Interviewer: The target is a plasmid stabilization protein from Streptomycetaceae.

Target sequence: MRYAIVWDEVAIDTAARFLKDDHDGLRQVMDAVDLLADNPRPDGTFEYGSPDLRRMHVGRHRVMYEITDNVLTIVVIHLGRLS

Starting binder: MEYYESDREVLESMSPEIRERFLKFLSKLEPEKRRIVFRMFRALREFDGMSEEEVFEELRDFF

Computed backbone of the complex, before any changes:
């Protein structure tokens, strides 16, 4: 089953900032997020309180996303830099 | 080509030349990326010093 990827407004705003400041890092993030559509719970991601609220590390970046299986939707909630 | 109301507003805000080039770019883009690109265009236009042409070129080069 393929999930729809939806980006929360705050997450897109952060991604836009990275487009200029860390182009290659953002490309890695976008590629990793695209793969979630076919595999929403890949090995190496982390649960944050439930199996549906997850964290994924991509290079120097952290992606927080939420899965809603009954409507086949993933929402990218937060995009940040690892400290 | 599918549009949401907010995406239509972004298109209407563009000069005719940039709009034509943007629509051509969108036609080659994966459908699921179109909403992201619209939202990023809007967000990037709010950055200091970026013209609509500069924003379009950044998005075209990235995607």
């Amino acid at each position: 089953m393929r999930y729809a990827i939806v980006w929360d407004e705050v997450a897109i705003d952060t991604a836009a900032r990275f487009l200029k400041d860390d182009h290659d890092g953002l490309r890695q993030v976008m590629d990793a997020v695209d793969l979630l559509a076919d595999n929403p719970r890949p090995d190496g991601t982390f649960e944050y309180g439930s199996p549906d609220l997850r964290r994924m590390h991509v290079g120097r970046h952290r992606v927080m996303y939420e899965i809603t299986d009954n409507v086949l939707t993933i929402v990218v909630i937060h995009l940040g830099r690892l400290s | 080509m599918e549009y949401y109301e907010s995406d239509r507003e972004v298109l209407e805000s563009m000069s005719p030349e940039i709009r034509e080039r943007f629509l051509k770019f969108l036609s080659k883009l994966e459908p699921e990326k179109r909403r992201i690109v619209f939202r990023m265009f809007r967000a990037l236009r709010e950055f200091d010093g970026m013209s609509e042409e500069e924003v379009f070129e950044e998005l075209r080069d990235f995607f």

Designer: All structures and binding effects here are computed, and none has been tested experimentally.

Interviewer: The starting binder is our template. Its Glu5, in helix 1, has no stable target contact. Does p.Glu5Lys make it less effective at binding?

Designer: No, it is predicted to be about equally effective, so the template stays. Lys5 makes no lasting contact either. Elsewhere, binder Asp48 settles against target Lys20, while binder Arg39 loses its salt bridge to target Asp13.

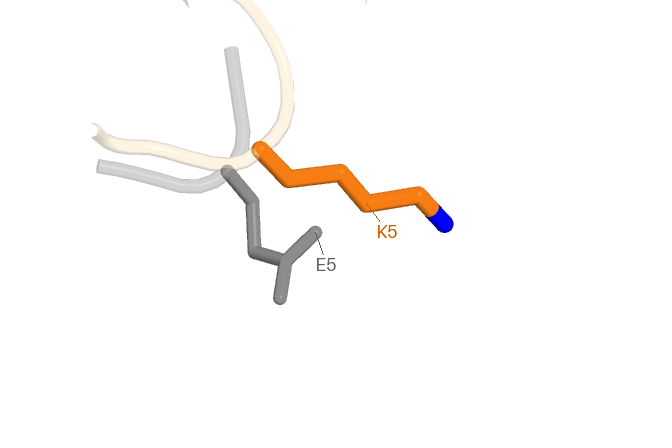
The p.Glu5Lys site, with the old side chain gray and the new orange; target residues, otherwise blue, are too distant to appear. Each close-up shows one of several predicted models, with close polar atoms joined by dashes; the text follows the consensus of the predictions, so the two can differ.

Interviewer: In binder helix 4, Asp61 grazes target Arg27, while Phe62 nestles among target Leu19, His23, Leu26, Arg27 and Met30, with a backbone hydrogen bond to Arg27. Does the candidate with p.Asp61Gln and p.Phe62Asn lose or gain affinity?

Designer: It loses predicted affinity and has no reliable bound pose. A small amide probably suits that largely hydrophobic pocket poorly, though neither replacement is isolated.

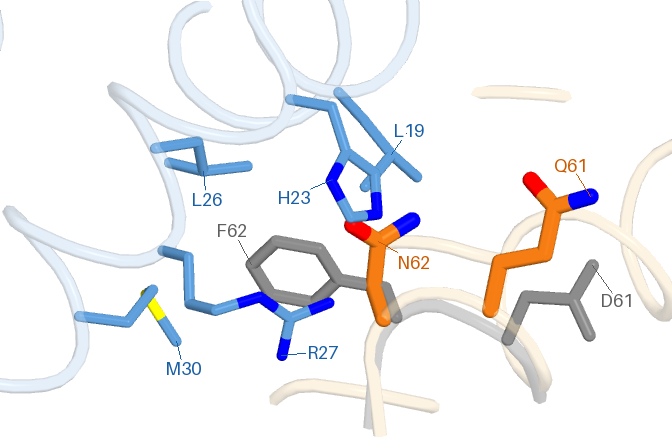
Replacements p.Asp61Gln and p.Phe62Asn, overlaid on the earlier pose beside target Leu19, His23, Leu26, Arg27 and Met30.

Interviewer: Next to that pocket, the binder's terminal Phe63 rests on target Met30. Classify binding with p.Phe62Val and p.Phe63Trp as increased, decreased or unchanged.

Designer: Decreased, in the prediction, with the binder's placement uncertain. Both new residues are hydrophobic, which suggests that size and shape matter too.

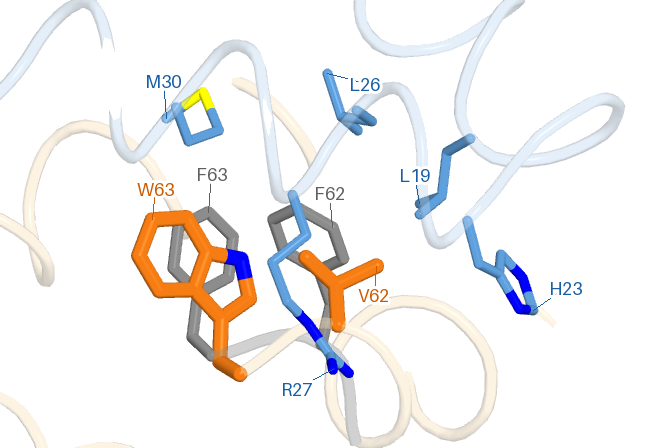
Replacements p.Phe62Val and p.Phe63Trp, with target Leu19, His23, Leu26, Arg27 and Met30.

Interviewer: Binder Lys33, in helix 3, forms a salt bridge with target Asp34. Does p.Lys33Asn, together with p.Phe62Asp at the pocket, weaken binding?

Designer: Yes, weaker binding is expected, and no convincing pose emerges. Losing the charge pair could contribute, as could putting a carboxylate among nonpolar side chains.

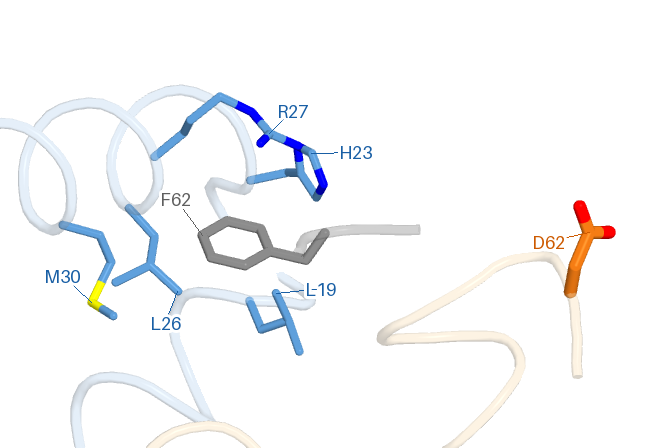
Replacement p.Phe62Asp, overlaid on the earlier pose beside target Leu19, His23, Leu26, Arg27 and Met30.

Interviewer: Binder Ala43, in helix 3, just reaches target Asp13 and Ala16. Is affinity lost or gained with p.Ala43Asp plus p.Phe62Glu at the pocket?

Designer: Lost, by the prediction. The pose is unresolved, but the new Asp43 might repel target Asp13, and glutamate would be costly to bury in the ring's place.

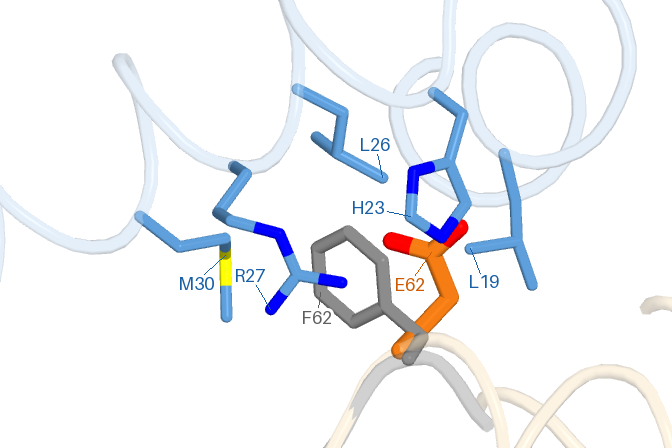
Replacement p.Phe62Glu, overlaid on the earlier pose beside target Leu19, His23, Leu26, Arg27 and Met30.

Interviewer: Binder Asp48, in helix 3, has no consistent target partner. How would you classify binding with p.Asp48Glu?

Designer: Increased, as modelled, and this becomes the template. Glu48 forms a salt bridge with target Arg17 and lies against target Lys20, with a backbone hydrogen bond to it. The extra methylene probably brings the charge within reach of this basic patch. Binder Lys33 and Ile36 also gain contacts with target Met30 and Ile12, respectively.

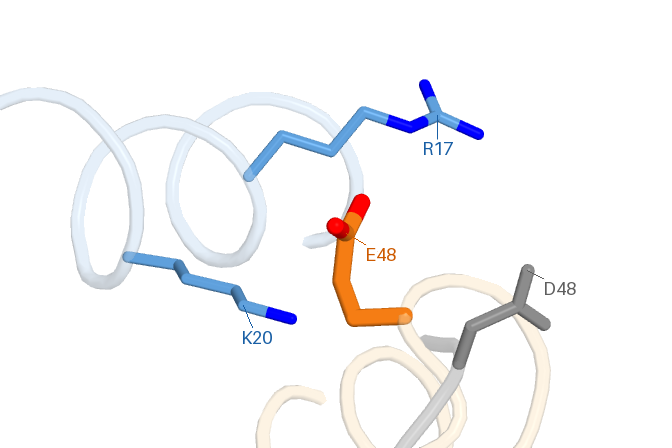
Replacement p.Asp48Glu beside target Arg17 and Lys20, with the old binder overlaid on the new pose.

Interviewer: Binder Met50, in a loop, leans on target Lys20, and Phe62 still fills the pocket. Do p.Met50Glu and p.Phe62His make the binder less effective?

Designer: Yes, far less effective in the prediction, with no dependable pose. Histidine is aromatic but smaller and more polar than phenylalanine, which may matter, as may losing the methionine.

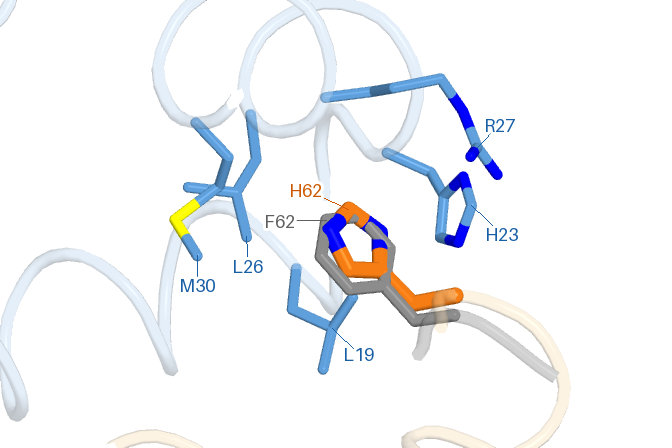
Replacement p.Phe62His, with target Leu19, His23, Leu26, Arg27 and Met30.

Interviewer: Binder Ala43 still only brushes target Asp13 and Ala16. Does p.Ala43Val lose or gain affinity?

Designer: Neither, as far as the prediction shows, so alanine stays. Valine fits more closely against both residues, but the added contact brings no clear benefit.

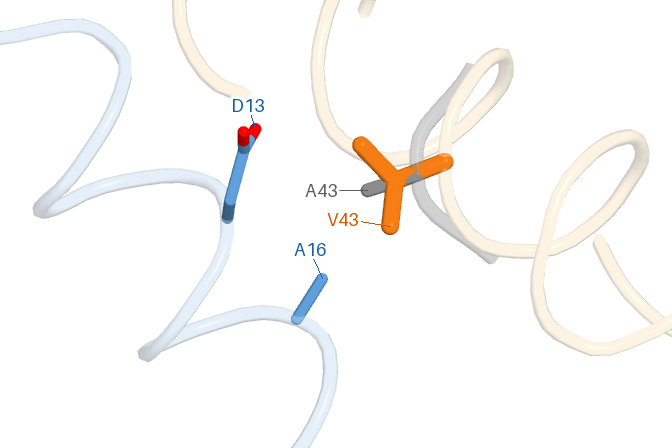
Replacement p.Ala43Val, with target Asp13 and Ala16.

Interviewer: In the template, Phe47 of helix 3 skims target Asp13, and Glu58 of helix 4 skims target Leu19 and His23. Classify the effect of p.Phe47Glu with p.Glu58Leu.

Designer: Predicted binding is greatly increased, and both join the template. Glu47 pairs with target Arg17, despite the like charge of target Asp13 nearby, and Leu58 packs against target Leu19. Binder Arg35 gains a hydrogen bond to the backbone of target Trp7, while binder Glu48 loses its backbone bond to target Lys20. Charge pairing and hydrophobic burial may both help; their shares are unknown.

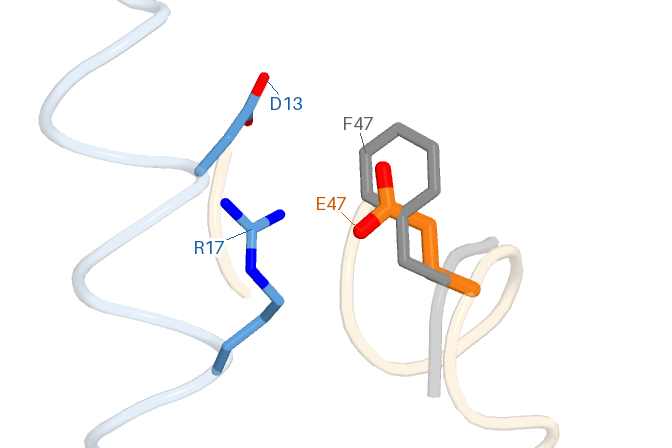
Replacement p.Phe47Glu, with target Asp13 and Arg17.

Interviewer: Binder Glu2, in the opening loop, and Arg60, in helix 4, lack lasting target contacts. Do p.Glu2Asn and p.Arg60Met impair binding?

Designer: No, computed binding is about the same, and neither is kept. The new residues do not engage the target either.

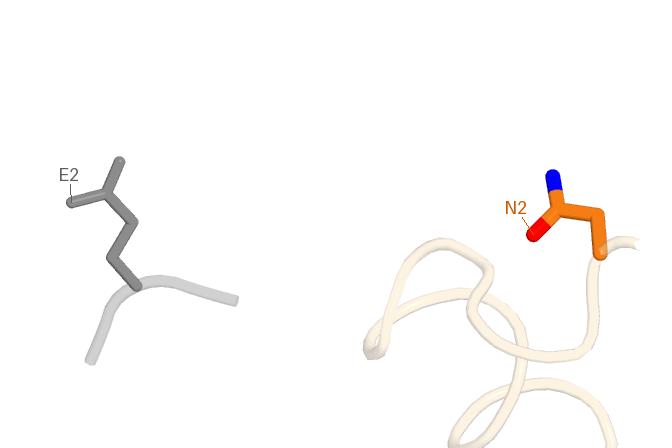
Replacement p.Glu2Asn, with the old binder overlaid on the new pose and no target residue nearby.

Interviewer: In binder helix 3, Lys33 contacts target Met30 and Asp34, and Ile36 sits against target Trp7 and Ile12. Does affinity fall or rise with p.Lys33Gln and p.Ile36Asn?

Designer: It is predicted to fall sharply. Gln33 disengages, Asn36 retains only target Ile12, and binder Arg35 loses its bond to target Trp7. Binder Met40 and Leu59 gain hydrophobic contacts, apparently too little to offset the lost salt bridge and packing.

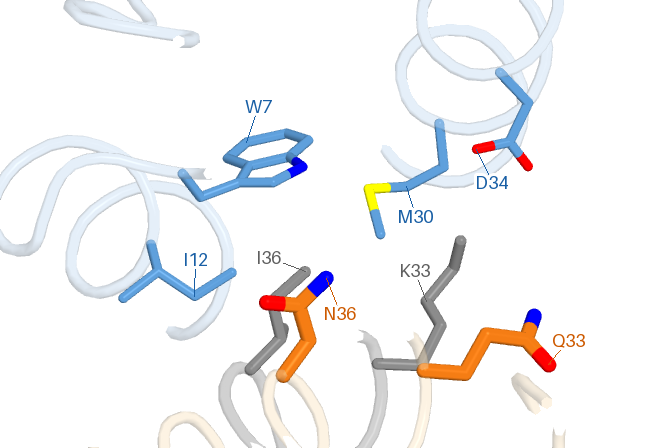
Replacements p.Lys33Gln and p.Ile36Asn, with target Trp7, Ile12, Met30 and Asp34.

Interviewer: In the same binder helix, Glu32 touches target Val6 and hydrogen-bonds to the backbone of target Trp7. Binder Arg39 lies along target Glu9 and Ile12, with salt bridges to Glu9 and Asp13. Classify binding with p.Glu32Asp and p.Arg39Ala.

Designer: Greatly decreased, in the model. Asp32 switches to a salt bridge with target Arg2, and Ala39 keeps only target Ile12. Binder Arg35 and Glu47 also lose their links to target Trp7 and Arg17. Removing a positive charge from the acidic patch is plausibly part of the cost.

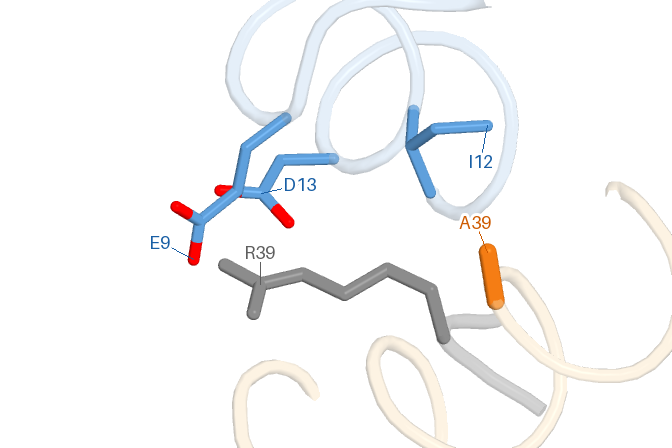
Replacement p.Arg39Ala, with target Glu9, Ile12 and Asp13.

Interviewer: Binder Glu48 now rests against target Lys20 in a salt bridge, and binder Phe63 covers target Met30. Do p.Glu48Asn and p.Phe63Leu make the binder less effective?

Designer: Yes, it is expected to be much less effective. Asn48 still touches target Lys20 and makes a backbone hydrogen bond, but the salt bridge is gone, and Leu63 has no stable contact. Either loss could be responsible.

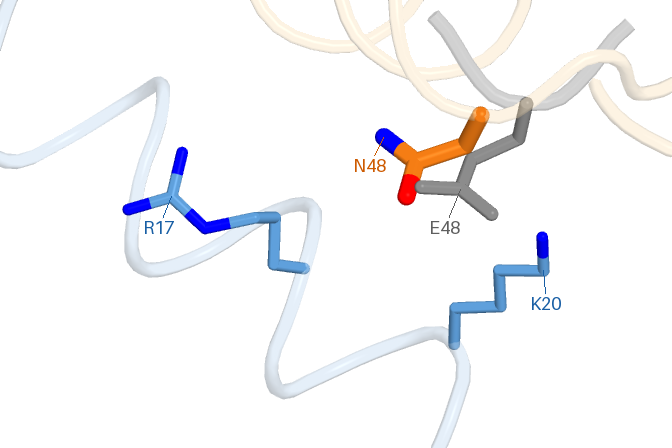
Replacement p.Glu48Asn, with target Arg17 and Lys20.

Interviewer: Binder Met40, in helix 3, meets target Ala15 and Ala16. Is affinity lost or gained with p.Met40Trp plus p.Phe63Ile, which removes the ring on target Met30?

Designer: Much predicted affinity is lost. Trp40 spreads across target Ile12, Ala15, Ala16, Leu19, Leu26 and Met30, hydrogen-bonding to the Ile12 backbone. Yet Ile63 disengages, and binder Leu44 leaves target Ala16. The bulky indole may disturb its neighbours, or the missing terminal ring may dominate.

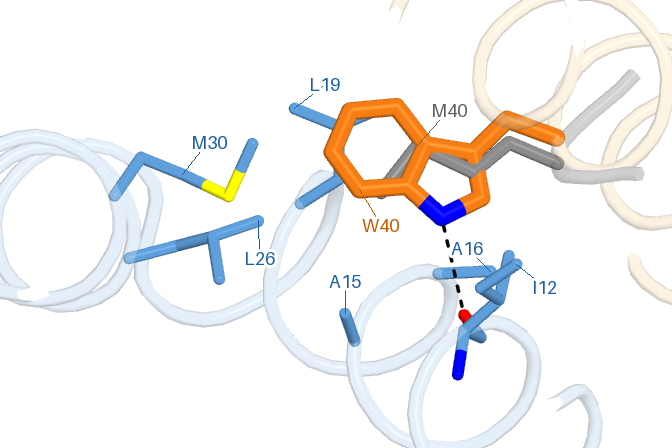
Replacement p.Met40Trp, with target Ile12, Ala15, Ala16, Leu19, Leu26 and Met30.

Interviewer: Binder Glu32 contacts target Val6 and the Trp7 backbone. How would you classify binding with p.Glu32Leu alone?

Designer: Decreased, as computed. Leu32 touches target Ala4 instead, and binder Arg35 and Glu47 again lose their links to target Trp7 and Arg17. Since aspartate also gives up the original contacts, holding this target strand probably takes both glutamate's length and its polar tip.

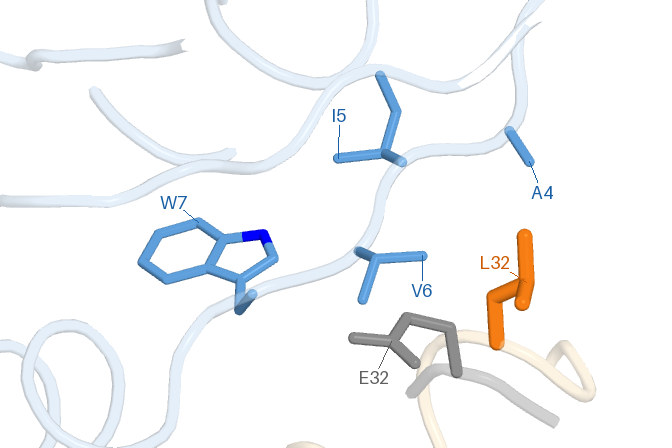
Replacement p.Glu32Leu, with target Ala4, Ile5, Val6 and Trp7.

Interviewer: In binder helix 3, Phe38 has no regular target contact, and Ala43 lightly touches target Asp13 and Ala16. Do p.Phe38Leu and p.Ala43Val weaken binding?

Designer: No, predicted binding is stronger, and both enter the template. Val43 sits snugly against those residues, while Leu38 stays out of the interface. Binder Glu48 regains its backbone bond to target Lys20, and binder Glu47 no longer crowds target Asp13. Valine alone is neutral on an earlier template, so the gain may depend on Leu38 adjusting the helix or on the intervening replacements.

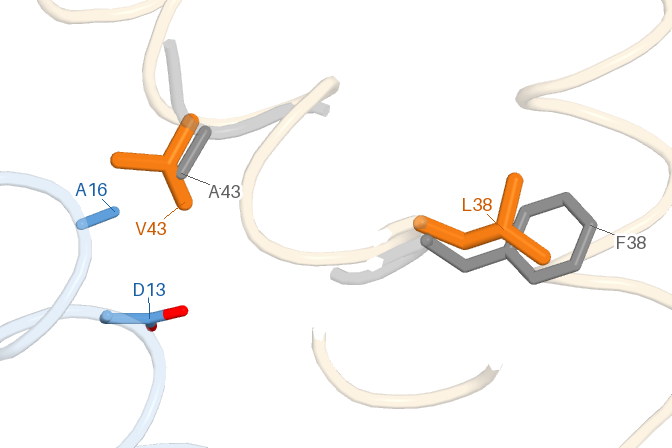
Replacements p.Phe38Leu and p.Ala43Val, with target Asp13 and Ala16.

Interviewer: Binder Lys33 pairs with target Asp34 and, like binder Phe63, touches target Met30. Does the candidate with p.Lys33Val and p.Phe63Leu lose or gain affinity?

Designer: It loses heavily in the prediction. Val33 keeps no stable contact, and Leu63 only grazes target Arg27. Both seem too short to reach their former partners, and valine offers no charge.

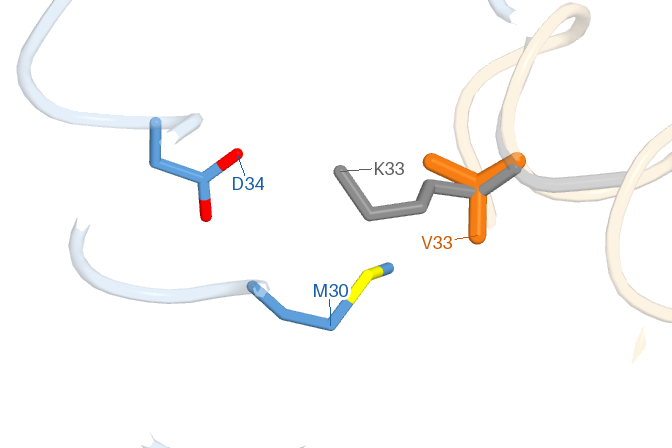
Replacement p.Lys33Val, with target Met30 and Asp34.

Interviewer: Binder Asp61 makes only glancing contact with target Arg27. Classify binding with p.Asp61Asn.

Designer: Essentially unchanged in the model, so the template stands. Asn61 makes the same faint contact, suggesting that charge matters little here. Binder Glu48 gains a salt bridge to target Arg17 without evident benefit.

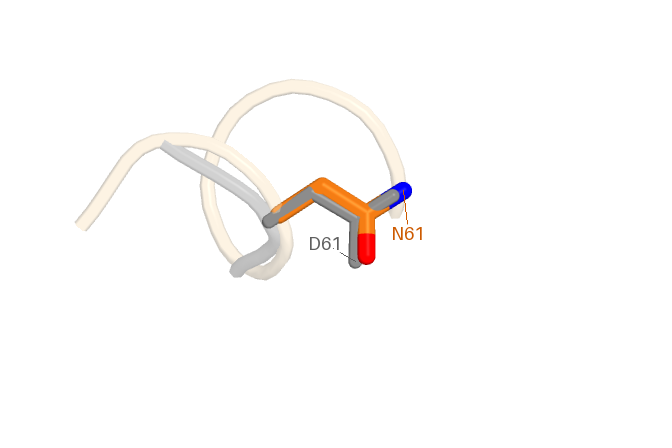
Replacement p.Asp61Asn, with no target residue close enough to draw.

Interviewer: Neither binder Glu2 nor Phe25, in helix 2, holds a target contact. Do p.Glu2Asn and p.Phe25Leu make the binder less effective?

Designer: No, it is predicted to be about as effective, probably because both positions remain outside the interface. Neither replacement is kept.

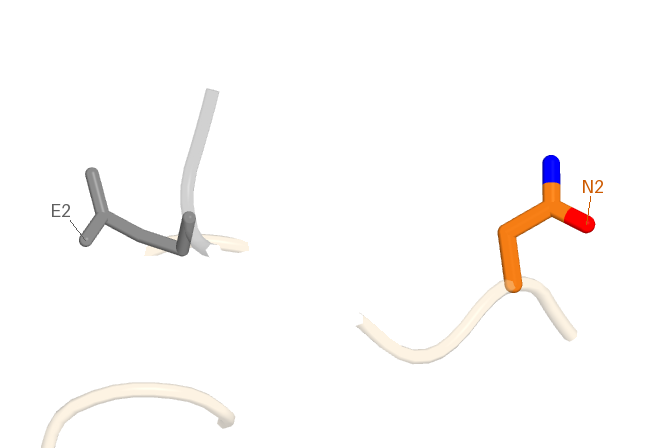
Replacement p.Glu2Asn, with the old binder overlaid on the new pose and no target residue in range.

Interviewer: Which candidate is best overall?

Designer: The one carrying p.Phe38Leu, p.Ala43Val, p.Phe47Glu, p.Asp48Glu and p.Glu58Leu. It is predicted to bind far better than the starting binder, with a confidently modelled interface.

Its sequence: MEYYESDREVLESMSPEIRERFLKFLSKLEPEKRRIVLRMFRVLREEEGMSEEEVFELLRDFF

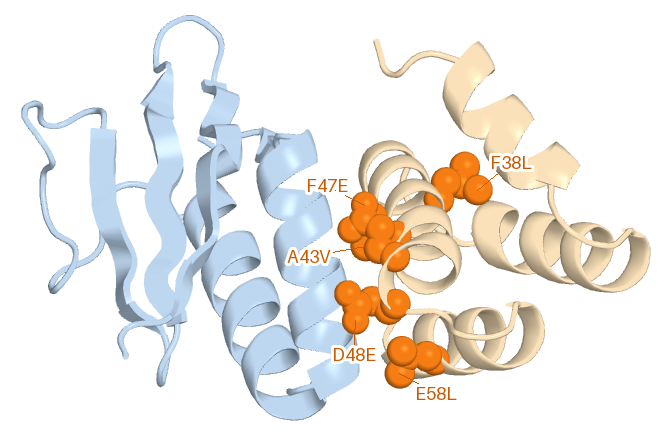
The final complex, with the target pale blue, the binder pale orange and the changed side chains as orange spheres.

Interviewer: What does this target want from a binder?

Designer: The predictions favor phenylalanine at binder position 62, in the pocket around target Leu19, Leu26 and Met30, and another at 63 against Met30. Every candidate replacing either fares worse, although each carries a second replacement.

Along binder helix 3, they favor long, complementary charged side chains: Lys33 for target Asp34, Arg39 for target Glu9 and Asp13, and Glu48 for the target's Arg17 and Lys20 patch. Only Glu48 shows a gain in isolation. Binder Glu47 arrives with Leu58, but its salt bridge is not a steady feature of the final interface. Binder Glu32 and Arg35 supply hydrogen bonds to the backbone of target Trp7.

Moderately sized hydrophobic binder residues complete the surface: Ile36 on target Trp7 and Ile12; Met40, Val43 and Leu44 around target Ala16; Met50 on target Lys20; and Leu58 on target Leu19.

The predictions argue against shortening or neutralizing the charged contacts, or giving up the terminal rings, even when a bulkier residue adds contacts elsewhere. The replacements tried at binder positions 2, 5, 25 and 60, and asparagine at 61, make little predicted difference.